Scientist: How can an antibody grip a site that mixes greasy side chains with polar backbone, spread over strand, helix and loop? The target is the WSC domain of a polycystin-1-related protein from Acropora millepora.

Its sequence is: VPWLVGCYRYDFDSSIEVSYHLDHAEPFSCVRLCASNESFRYAAVKNGRSCLCLARVEEKNRLNSSFCDVSCSEEMVNFTCGGKNVASVYSTA

The starting Fv is: VH: EVQLVQSGAEVKKPGSSVKVSCKASGGTFSSMILSWVRQAPGQGLEWMGGIILVLDLKNYAQKFQGRVTITADESTSTAYMELSSLRSEDTAVYYCARPKFSKGHALDSWGQGTLVTVSS VL: NFMLTQPHSVSESPGKTVTISCTRSSGSDGGSSVYWYQQRPGSAPTTVIYRNTNRASGVPDRFSGSIDSSSNSASLTISGLKTEDEADYYCQSRDEETNYHVFGGGTKLTVL

Computed backbone of the complex, before any changes:
């Protein structure tokens, strides 16, 4: 079960990250993809369709969970898939 | 280091199909993302498609949609690219390649290439 | 969907500096990173620059990459040109909506 870390402002600067479009991105698939490389400790879902694999997150970018208001899919009612200019970050552990 | 070793050169007739193999060693196959890139003689690099193995997610360039099929066999750590309805303009060297995530999306490991010649 | 445009060829004398451009056509602006490859005859490409500006292991520091967002372009600059730099150079980026890898048409560098 994906473990939600938080809602974060999206920040591309200086971090090691890899992104993929998944038509129906959801936390399970995103975590599986990112966990395949031990360097990525986080999986971030943005706009319900983008999966980003991250080595680290910046706590200064943490936002109130209400900013991550985009639902993943009907089957994933208890999960969020980011929001406007923000990402829902899950642990790959 | 991951090594990608491809099948040998092939000569094919127009209208037939070719299936090129790419065997991976030195890594965890199921965690790989593999791309197929071709290069006609004297021409540039052209991405054909790829596969995200852990998700079994295949993606094909629009130009090749309907003619290319990418598959993988976990038990042999081998990926395959099959191109059907061959024509003379499909004569090219076909590469498999993969990113090393520490370099983002850079295709950092390449197979040696497989020359496919289509001639009547 | 976008295209990457490179000059077909560039040439310069040993010791001089050359810049190879890579211009993205109009379309979605995903902020995608640009990658540069060197290819010598008969060989597979090798990575020179990744993530816009980072040199791959073993690449001399006279190779540099840069981005100009205002012109939607990237550049590979090679200073102190040497004859062994003569090769084909490709830029590449990804279309983040489709996961497609898009290569530029390639640039033949001649060192005269």
């Amino acid at each position: 079960v994906p473990w939600l870390v938080g809602c974060y402002r999206y920040d591309f600067d200086s971090s090691i990250e890899v992104s993929y479009h998944l038509d129906h991105a959801e936390p399970f698939s995103c975590v599986r993809l990112c966990a395949s490389n031990e360097s990525f400790r986080y999986a971030a879902v943005k706009n319900g369709r983008s999966c980003l694999c991250l080595a680290r997150v910046e706590e200064k970018n943490r936002l109130n969970s209400s900013f991550c208001d985009v639902s993943c899919s009907e089957e994933m009612v208890n999960f969020t898939c980011g929001g406007k200019n923000v990402a829902s970050v899950y642990s790959t552990a | 280091e991951v090594q990608l070793v491809q099948s040998g050169a092939e000569v094919k007739k127009p209208g037939s199909s070719v299936k090129v193999s790419c065997k991976a060693s030195g890594g965890t196959f199921s965690s790989m993302i593999l791309s197929w890139v071709r290069q006609a003689p004297g021409q540039g690099l052209e991405w054909m498609g790829g596969i995200i193995l852990v998700l079994d997610l295949k993606n094909y360039a629009q130009k090749f949609q309907g003619r290319v099929t990418i598959t993988a066999d976990e038990s042999t750590s081998t990926a395959y690219m099959e191109l059907s309805s061959l024509r003379s303009e499909d004569t090219a060297v076909y590469y498999c390649a993969r990113p090393k995530f520490s370099k983002g999306h850079a295709l950092d490991s390449w197979g040696q290439g497989t020359l496919v010649t289509v001639s009547s | 969907n976008f295209m990457l445009t490179q000059p077909h060829s560039v040439s310069e004398s040993p010791g001089k500096t050359v810049t190879i451009s890579c211009t993205r056509s109009s379309g979605s602006d995903g902020g995608s990173s640009v990658y540069w490859y060197q290819q010598r005859p008969g060989s597979a490409p090798t990575t020179v620059i990744y993530r816009n500006t980072n040199r791959a292991s073993g690449v001399p520091d006279r190779f540099s990459g840069s981005i100009d967002s205002s012109s939607n372009s990237a550049s590979l600059t090679i200073s102190g040109l040497k004859t062994e730099d003569e090769a084909d150079y490709y830029c590449q980026s990804r279309d983040e909506e489709t996961n497609y890898h898009v290569f530029g048409g390639g640039t033949k560098l001649t060192v005269l």

Colleague: It has to cover nonpolar surface while satisfying hydrogen bonds. All structures and outcomes here are a prediction model's plausible guesses, not measurements. H: and L: mark the heavy and light chains, unprefixed residues are the target's, and each chain is numbered sequentially.

Scientist: The first step is L:p.Arg51Val, replacing a CDR-L2 arginine that hydrogen-bonds to the Glu17 backbone. What happens?

Colleague: Predicted affinity holds about level, so the start remains the current lead. Valine rests against Ile16, and added heavy-chain contacts with Tyr20 and Ser36 may help offset the lost bond.

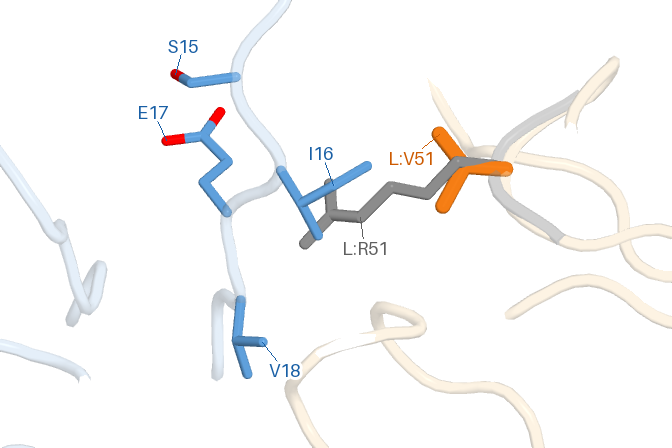
L:p.Arg51Val near Ile16 and Glu17, with the old side chain gray, the new one orange and target residues blue. These views use one predicted model apiece and draw its polar contacts as dashes; a bond that most other predictions lack is treated as absent in the text.

Scientist: What about L:p.Arg94Phe with L:p.Glu96Asp, in CDR-L3? The arginine bonds to the Ser19 backbone and contacts Tyr20; the glutamate grazes Ser19 and His21.

Colleague: Predicted affinity increases, making this the current lead. Phenylalanine keeps the Tyr20 contact and aspartate hydrogen-bonds to Ser19, though L:Glu97 loses its salt bridge to Arg49. Ring against ring and a short acid beside serine both seem apt, but neither can be credited alone.

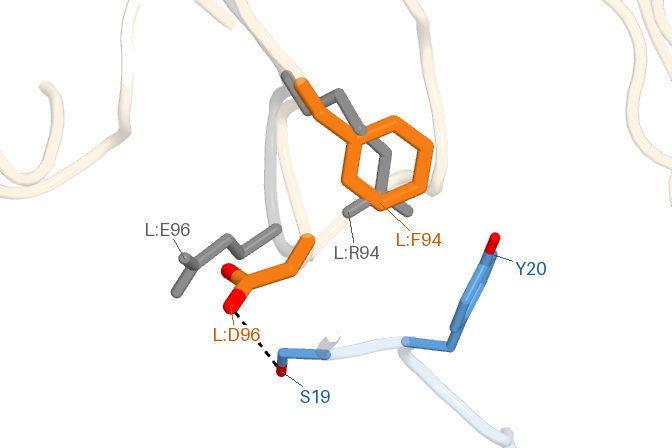
L:p.Arg94Phe and L:p.Glu96Asp beside Ser19 and Tyr20.

Scientist: And L:p.Glu97Asn with L:p.Asn99Arg? The glutamate skims His21, while the asparagine lies against it and bonds to its backbone.

Colleague: Predicted affinity decreases sharply. No reliable binding arrangement emerges, so I can only suspect that arginine is too long to replace the compact amide.

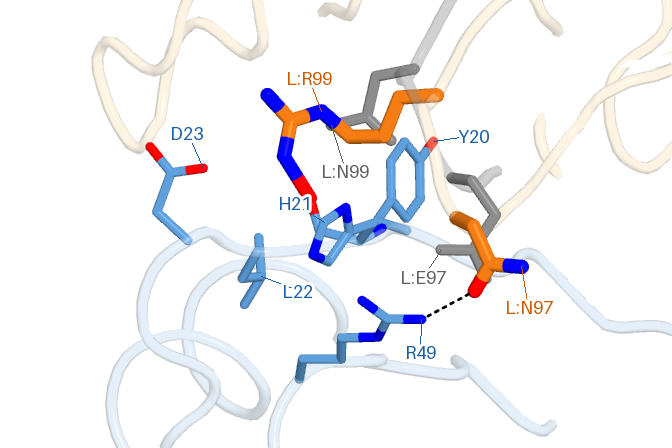
L:p.Glu97Asn and L:p.Asn99Arg near Tyr20, His21 and Arg49.

Scientist: Next is L:p.Arg51Leu with L:p.Phe94Asp. In the current lead, the arginine bonds to the backbone of Ser14, Ser15 and Glu17, and the phenylalanine meets Tyr20.

Colleague: There is a large decrease in predicted affinity. Leucine touches Ser14 and Ser15 without those bonds, aspartate finds no lasting partner, and H:Ile52 and H:Phe101 also leave Tyr20. Uncovering that ring probably contributes.

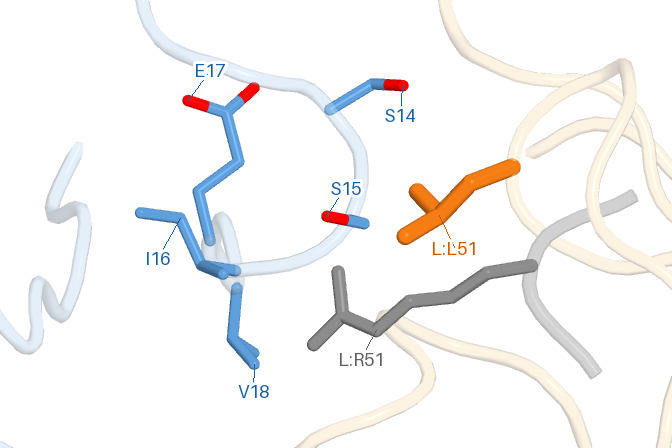
L:p.Arg51Leu beside the stretch from Ser14 to Val18.

Scientist: In CDR-H1, how do H:p.Ser31Lys and H:p.Ile33Val fare? The serine contacts Ser36 and the isoleucine Tyr20.

Colleague: Predicted affinity is essentially unchanged, and the current lead stays. Lysine still reaches Ser36, while the shorter valine only brushes Tyr20. A new bond from the H:Lys100 backbone to Asn37 may compensate.

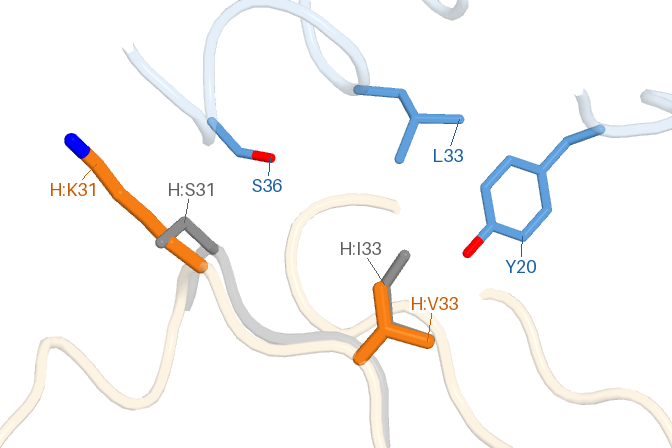
H:p.Ser31Lys and H:p.Ile33Val with Tyr20, Leu33 and Ser36.

Scientist: Consider L:p.Arg51Thr with L:p.Asp96Ser. The arginine holds that backbone stretch, and the aspartate bonds to Ser19.

Colleague: Predicted affinity probably decreases. Both replacements make only glancing contact, threonine with Ser14 and serine with Ser19 through His21. The lost hydrogen bonds could explain a decline.

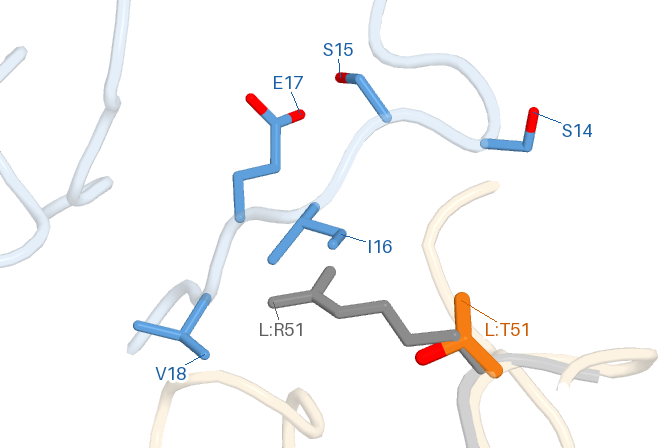
L:p.Arg51Thr near Ser14, Ser15 and Glu17.

Scientist: What of H:p.Phe101Tyr with L:p.Asn99Glu? This CDR-H3 phenylalanine sits among Val18, Tyr20, Asn37 and Phe40; the asparagine bonds to the His21 backbone.

Colleague: Predicted affinity decreases greatly, with no dependable placement of the antibody. The added hydroxyl may suit that largely nonpolar patch poorly, and glutamate lacks asparagine's hydrogen-bond donor. Either could be responsible.

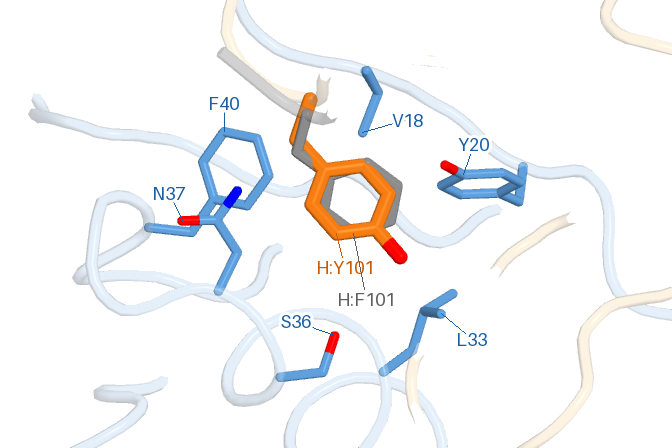
H:p.Phe101Tyr among Val18, Tyr20, Asn37 and Phe40.

Scientist: And H:p.Ser31Arg with L:p.Glu97Leu? The serine rests on Ser36, and the glutamate just reaches His21.

Colleague: Here predicted affinity decreases. The new residues make much the same contacts, but H:Val54 loses its backbone bond and contact with Arg32, and H:Phe101 leaves Tyr20. The cost appears indirect.

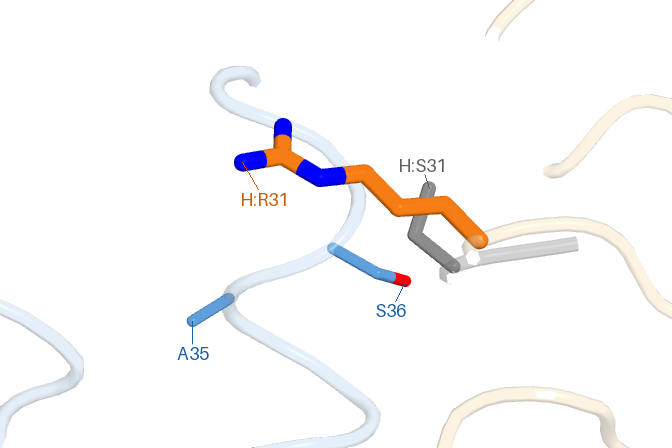
H:p.Ser31Arg beside Ala35 and Ser36.

Scientist: Another step pairs H:p.Lys58Thr with H:p.Phe101Met. The lysine has no consistent target partner; the phenylalanine touches Val18, Tyr20, Asn37 and Phe40.

Colleague: A slight increase in predicted affinity makes this the current lead. Methionine trades Tyr20 for Cys53, and H:His105 regains contact with Val18. A flexible nonpolar chain may fit the patch better, although the threonine could also contribute.

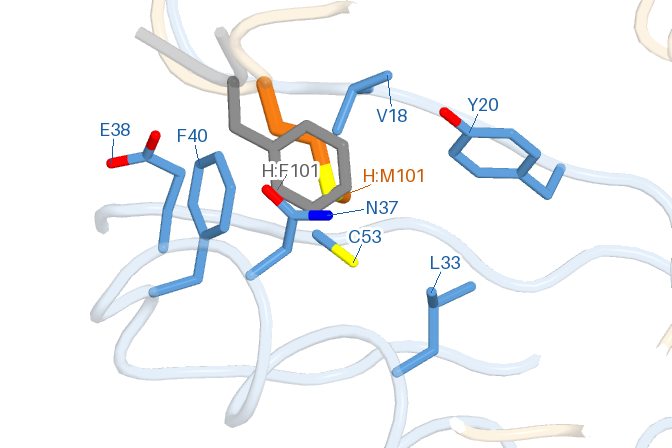
H:p.Phe101Met among Val18, Asn37, Phe40 and Cys53.

Scientist: How about H:p.Ser31Lys with H:p.Ile33Asn? The serine now hydrogen-bonds with Ser36 and Asn37, and the isoleucine leans on Tyr20.

Colleague: Predicted affinity decreases. Lysine touches Ser36 without serine's bonds, asparagine hydrogen-bonds to Tyr20, and H:Leu55 loses Leu22. Since the same lysine is tolerated alongside valine, I infer that H:33 prefers a nonpolar side chain.

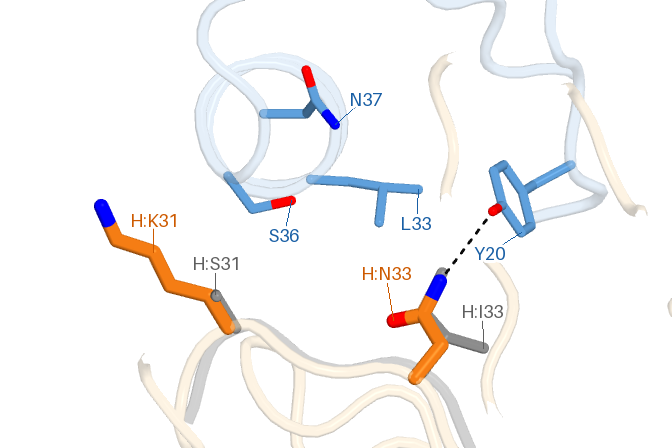
H:p.Ser31Lys and H:p.Ile33Asn near Tyr20, Ser36 and Asn37.

Scientist: Suppose H:p.Ser31Lys comes with H:p.Lys100Asp. The serine has those same bonds, and H:Lys100 grazes Glu38.

Colleague: Predicted affinity increases slightly, and both join the current lead. H:Lys31 contacts Ser36, the aspartate brushes Asn37, and H:Met101 gains Leu33. That extra nonpolar contact may help, but the substitutions' shares are unclear.

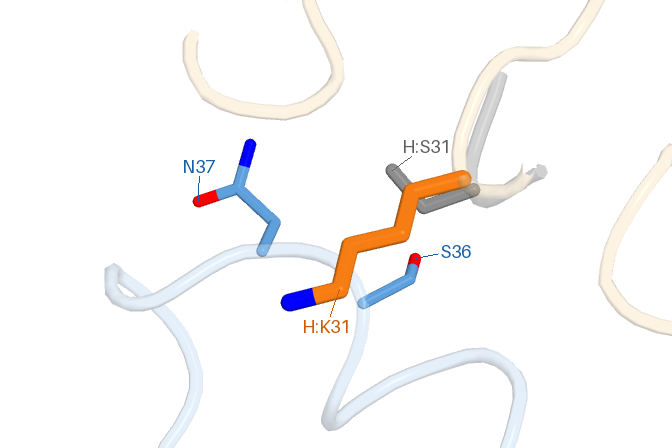
H:p.Ser31Lys beside Ser36 and Asn37.

Scientist: What follows from H:p.Ile33Trp with H:p.Ser102Tyr? The isoleucine meets Tyr20; the serine skims Asn37, Ser39 and Phe40.

Colleague: Predicted affinity decreases steeply. Tryptophan reaches Val18, Tyr20 and Leu33, and tyrosine contacts Asn37 and bonds to Ser39. However, H:Val54 and H:Met101 lose Leu33 as other residues gain it, and H:His105 loses Val18. The bulky rings may displace neighbours that fit better.

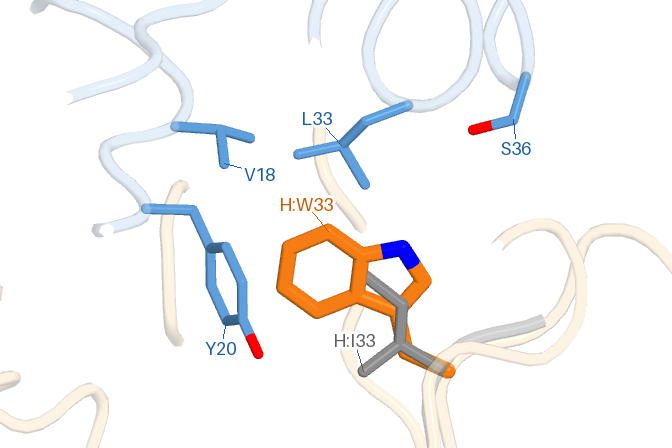
H:p.Ile33Trp with Val18, Tyr20 and Leu33.

Scientist: And H:p.Met101Trp with L:p.Asn99Glu? The methionine touches Val18, Leu33, Asn37 and Phe40, and the asparagine still bonds to the His21 backbone.

Colleague: The decrease in predicted affinity is large, and the modelled complex is too uncertain to read. Tryptophan may crowd the patch, but every variant replacing L:Asn99 fares this way, which casts suspicion on losing the amide.

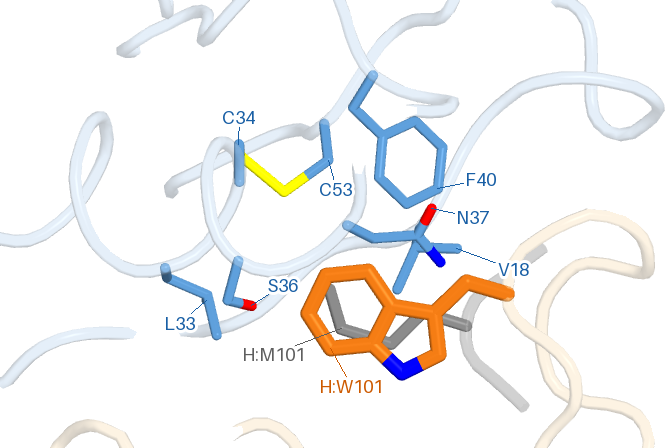
H:p.Met101Trp among Val18, Leu33, Asn37 and Phe40.

Scientist: What does L:p.Ser32Asn do alone? This CDR-L1 serine has no regular contact with the target.

Colleague: Predicted affinity hardly moves, so the current lead stands. Asparagine finds no partner either, presumably because it lies too far away.

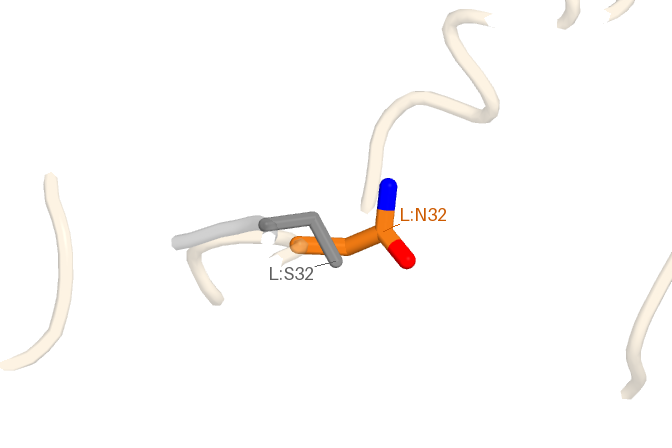
L:p.Ser32Asn, with no target residue near enough to draw.

Scientist: And H:p.Pro99Val? This CDR-H3 proline also lacks a regular target contact.

Colleague: Predicted affinity increases a little, and this becomes the current lead. Valine brushes Tyr20, which H:Met101 gains and H:Ile33 loses. Removing proline's constraint may let the loop settle differently.

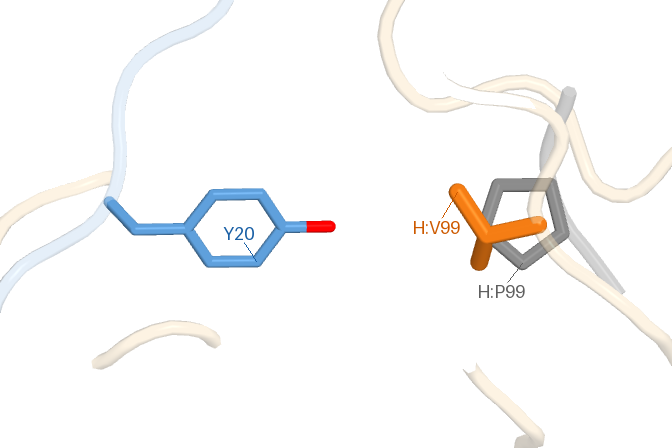
H:p.Pro99Val near Tyr20.

Scientist: What about H:p.Ser102Val with L:p.Asp96Tyr? The serine lightly touches Asn37, Ser39 and Phe40; the aspartate bonds to Ser19.

Colleague: Predicted affinity stays about the same, and neither is kept. Valine remains peripheral, while tyrosine rests on Ser19 without the bond. A new bond from L:Arg51 to the Ile16 backbone may balance that loss.

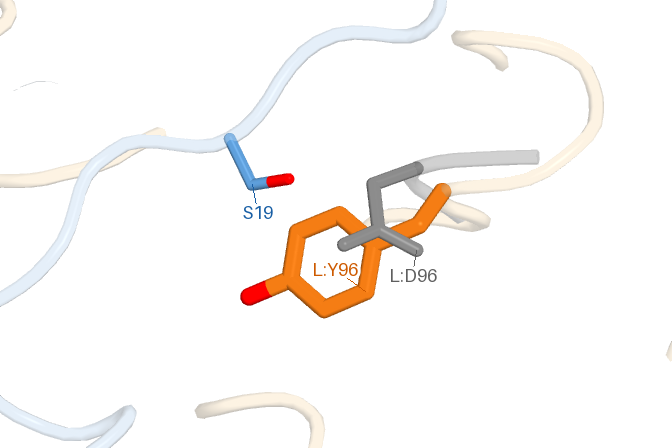
L:p.Asp96Tyr beside Ser19.

Scientist: Which design ranks highest overall?

Colleague: The current lead, carrying H:p.Ser31Lys, H:p.Lys58Thr, H:p.Pro99Val, H:p.Lys100Asp, H:p.Phe101Met, L:p.Arg94Phe and L:p.Glu96Asp. Its predicted affinity is far above the start's, and its interface is modelled with confidence.

Its sequence is: VH: EVQLVQSGAEVKKPGSSVKVSCKASGGTFSKMILSWVRQAPGQGLEWMGGIILVLDLTNYAQKFQGRVTITADESTSTAYMELSSLRSEDTAVYYCARVDMSKGHALDSWGQGTLVTVSS VL: NFMLTQPHSVSESPGKTVTISCTRSSGSDGGSSVYWYQQRPGSAPTTVIYRNTNRASGVPDRFSGSIDSSSNSASLTISGLKTEDEADYYCQSFDDETNYHVFGGGTKLTVL

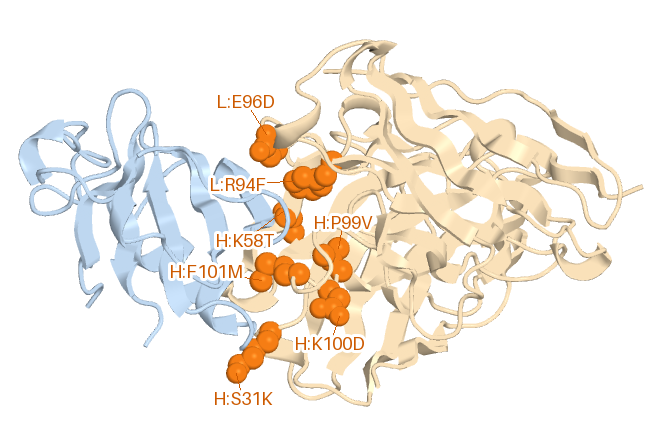
The final complex, with the target pale blue, the binder pale orange and side chains that differ from the start as orange spheres.

Scientist: So what does this target want from a binder?

Colleague: The predictions favor a nonpolar centre with polar anchors. H:Ile52, L:Phe94 and H:His105 surround Tyr20, while flexible H:Met101 spans Val18, Tyr20, Leu33 and Phe40. Aliphatic H:Val54 and H:Leu55 cover the helix around Arg32. Hydrogen bonds run from H:His105 and L:Asp96 to Ser19, from L:Asn99 to the His21 backbone, and from L:Arg51 to the Ser15 backbone, although valine at L:51 and tyrosine at L:96 are each tolerated in one setting.

They disfavor variants that replace L:Asn99, put an acid at L:94, place asparagine or tryptophan at H:33, or bring tyrosine or tryptophan to H:101. Those warnings all come from paired substitutions, so blame for any single residue remains an inference.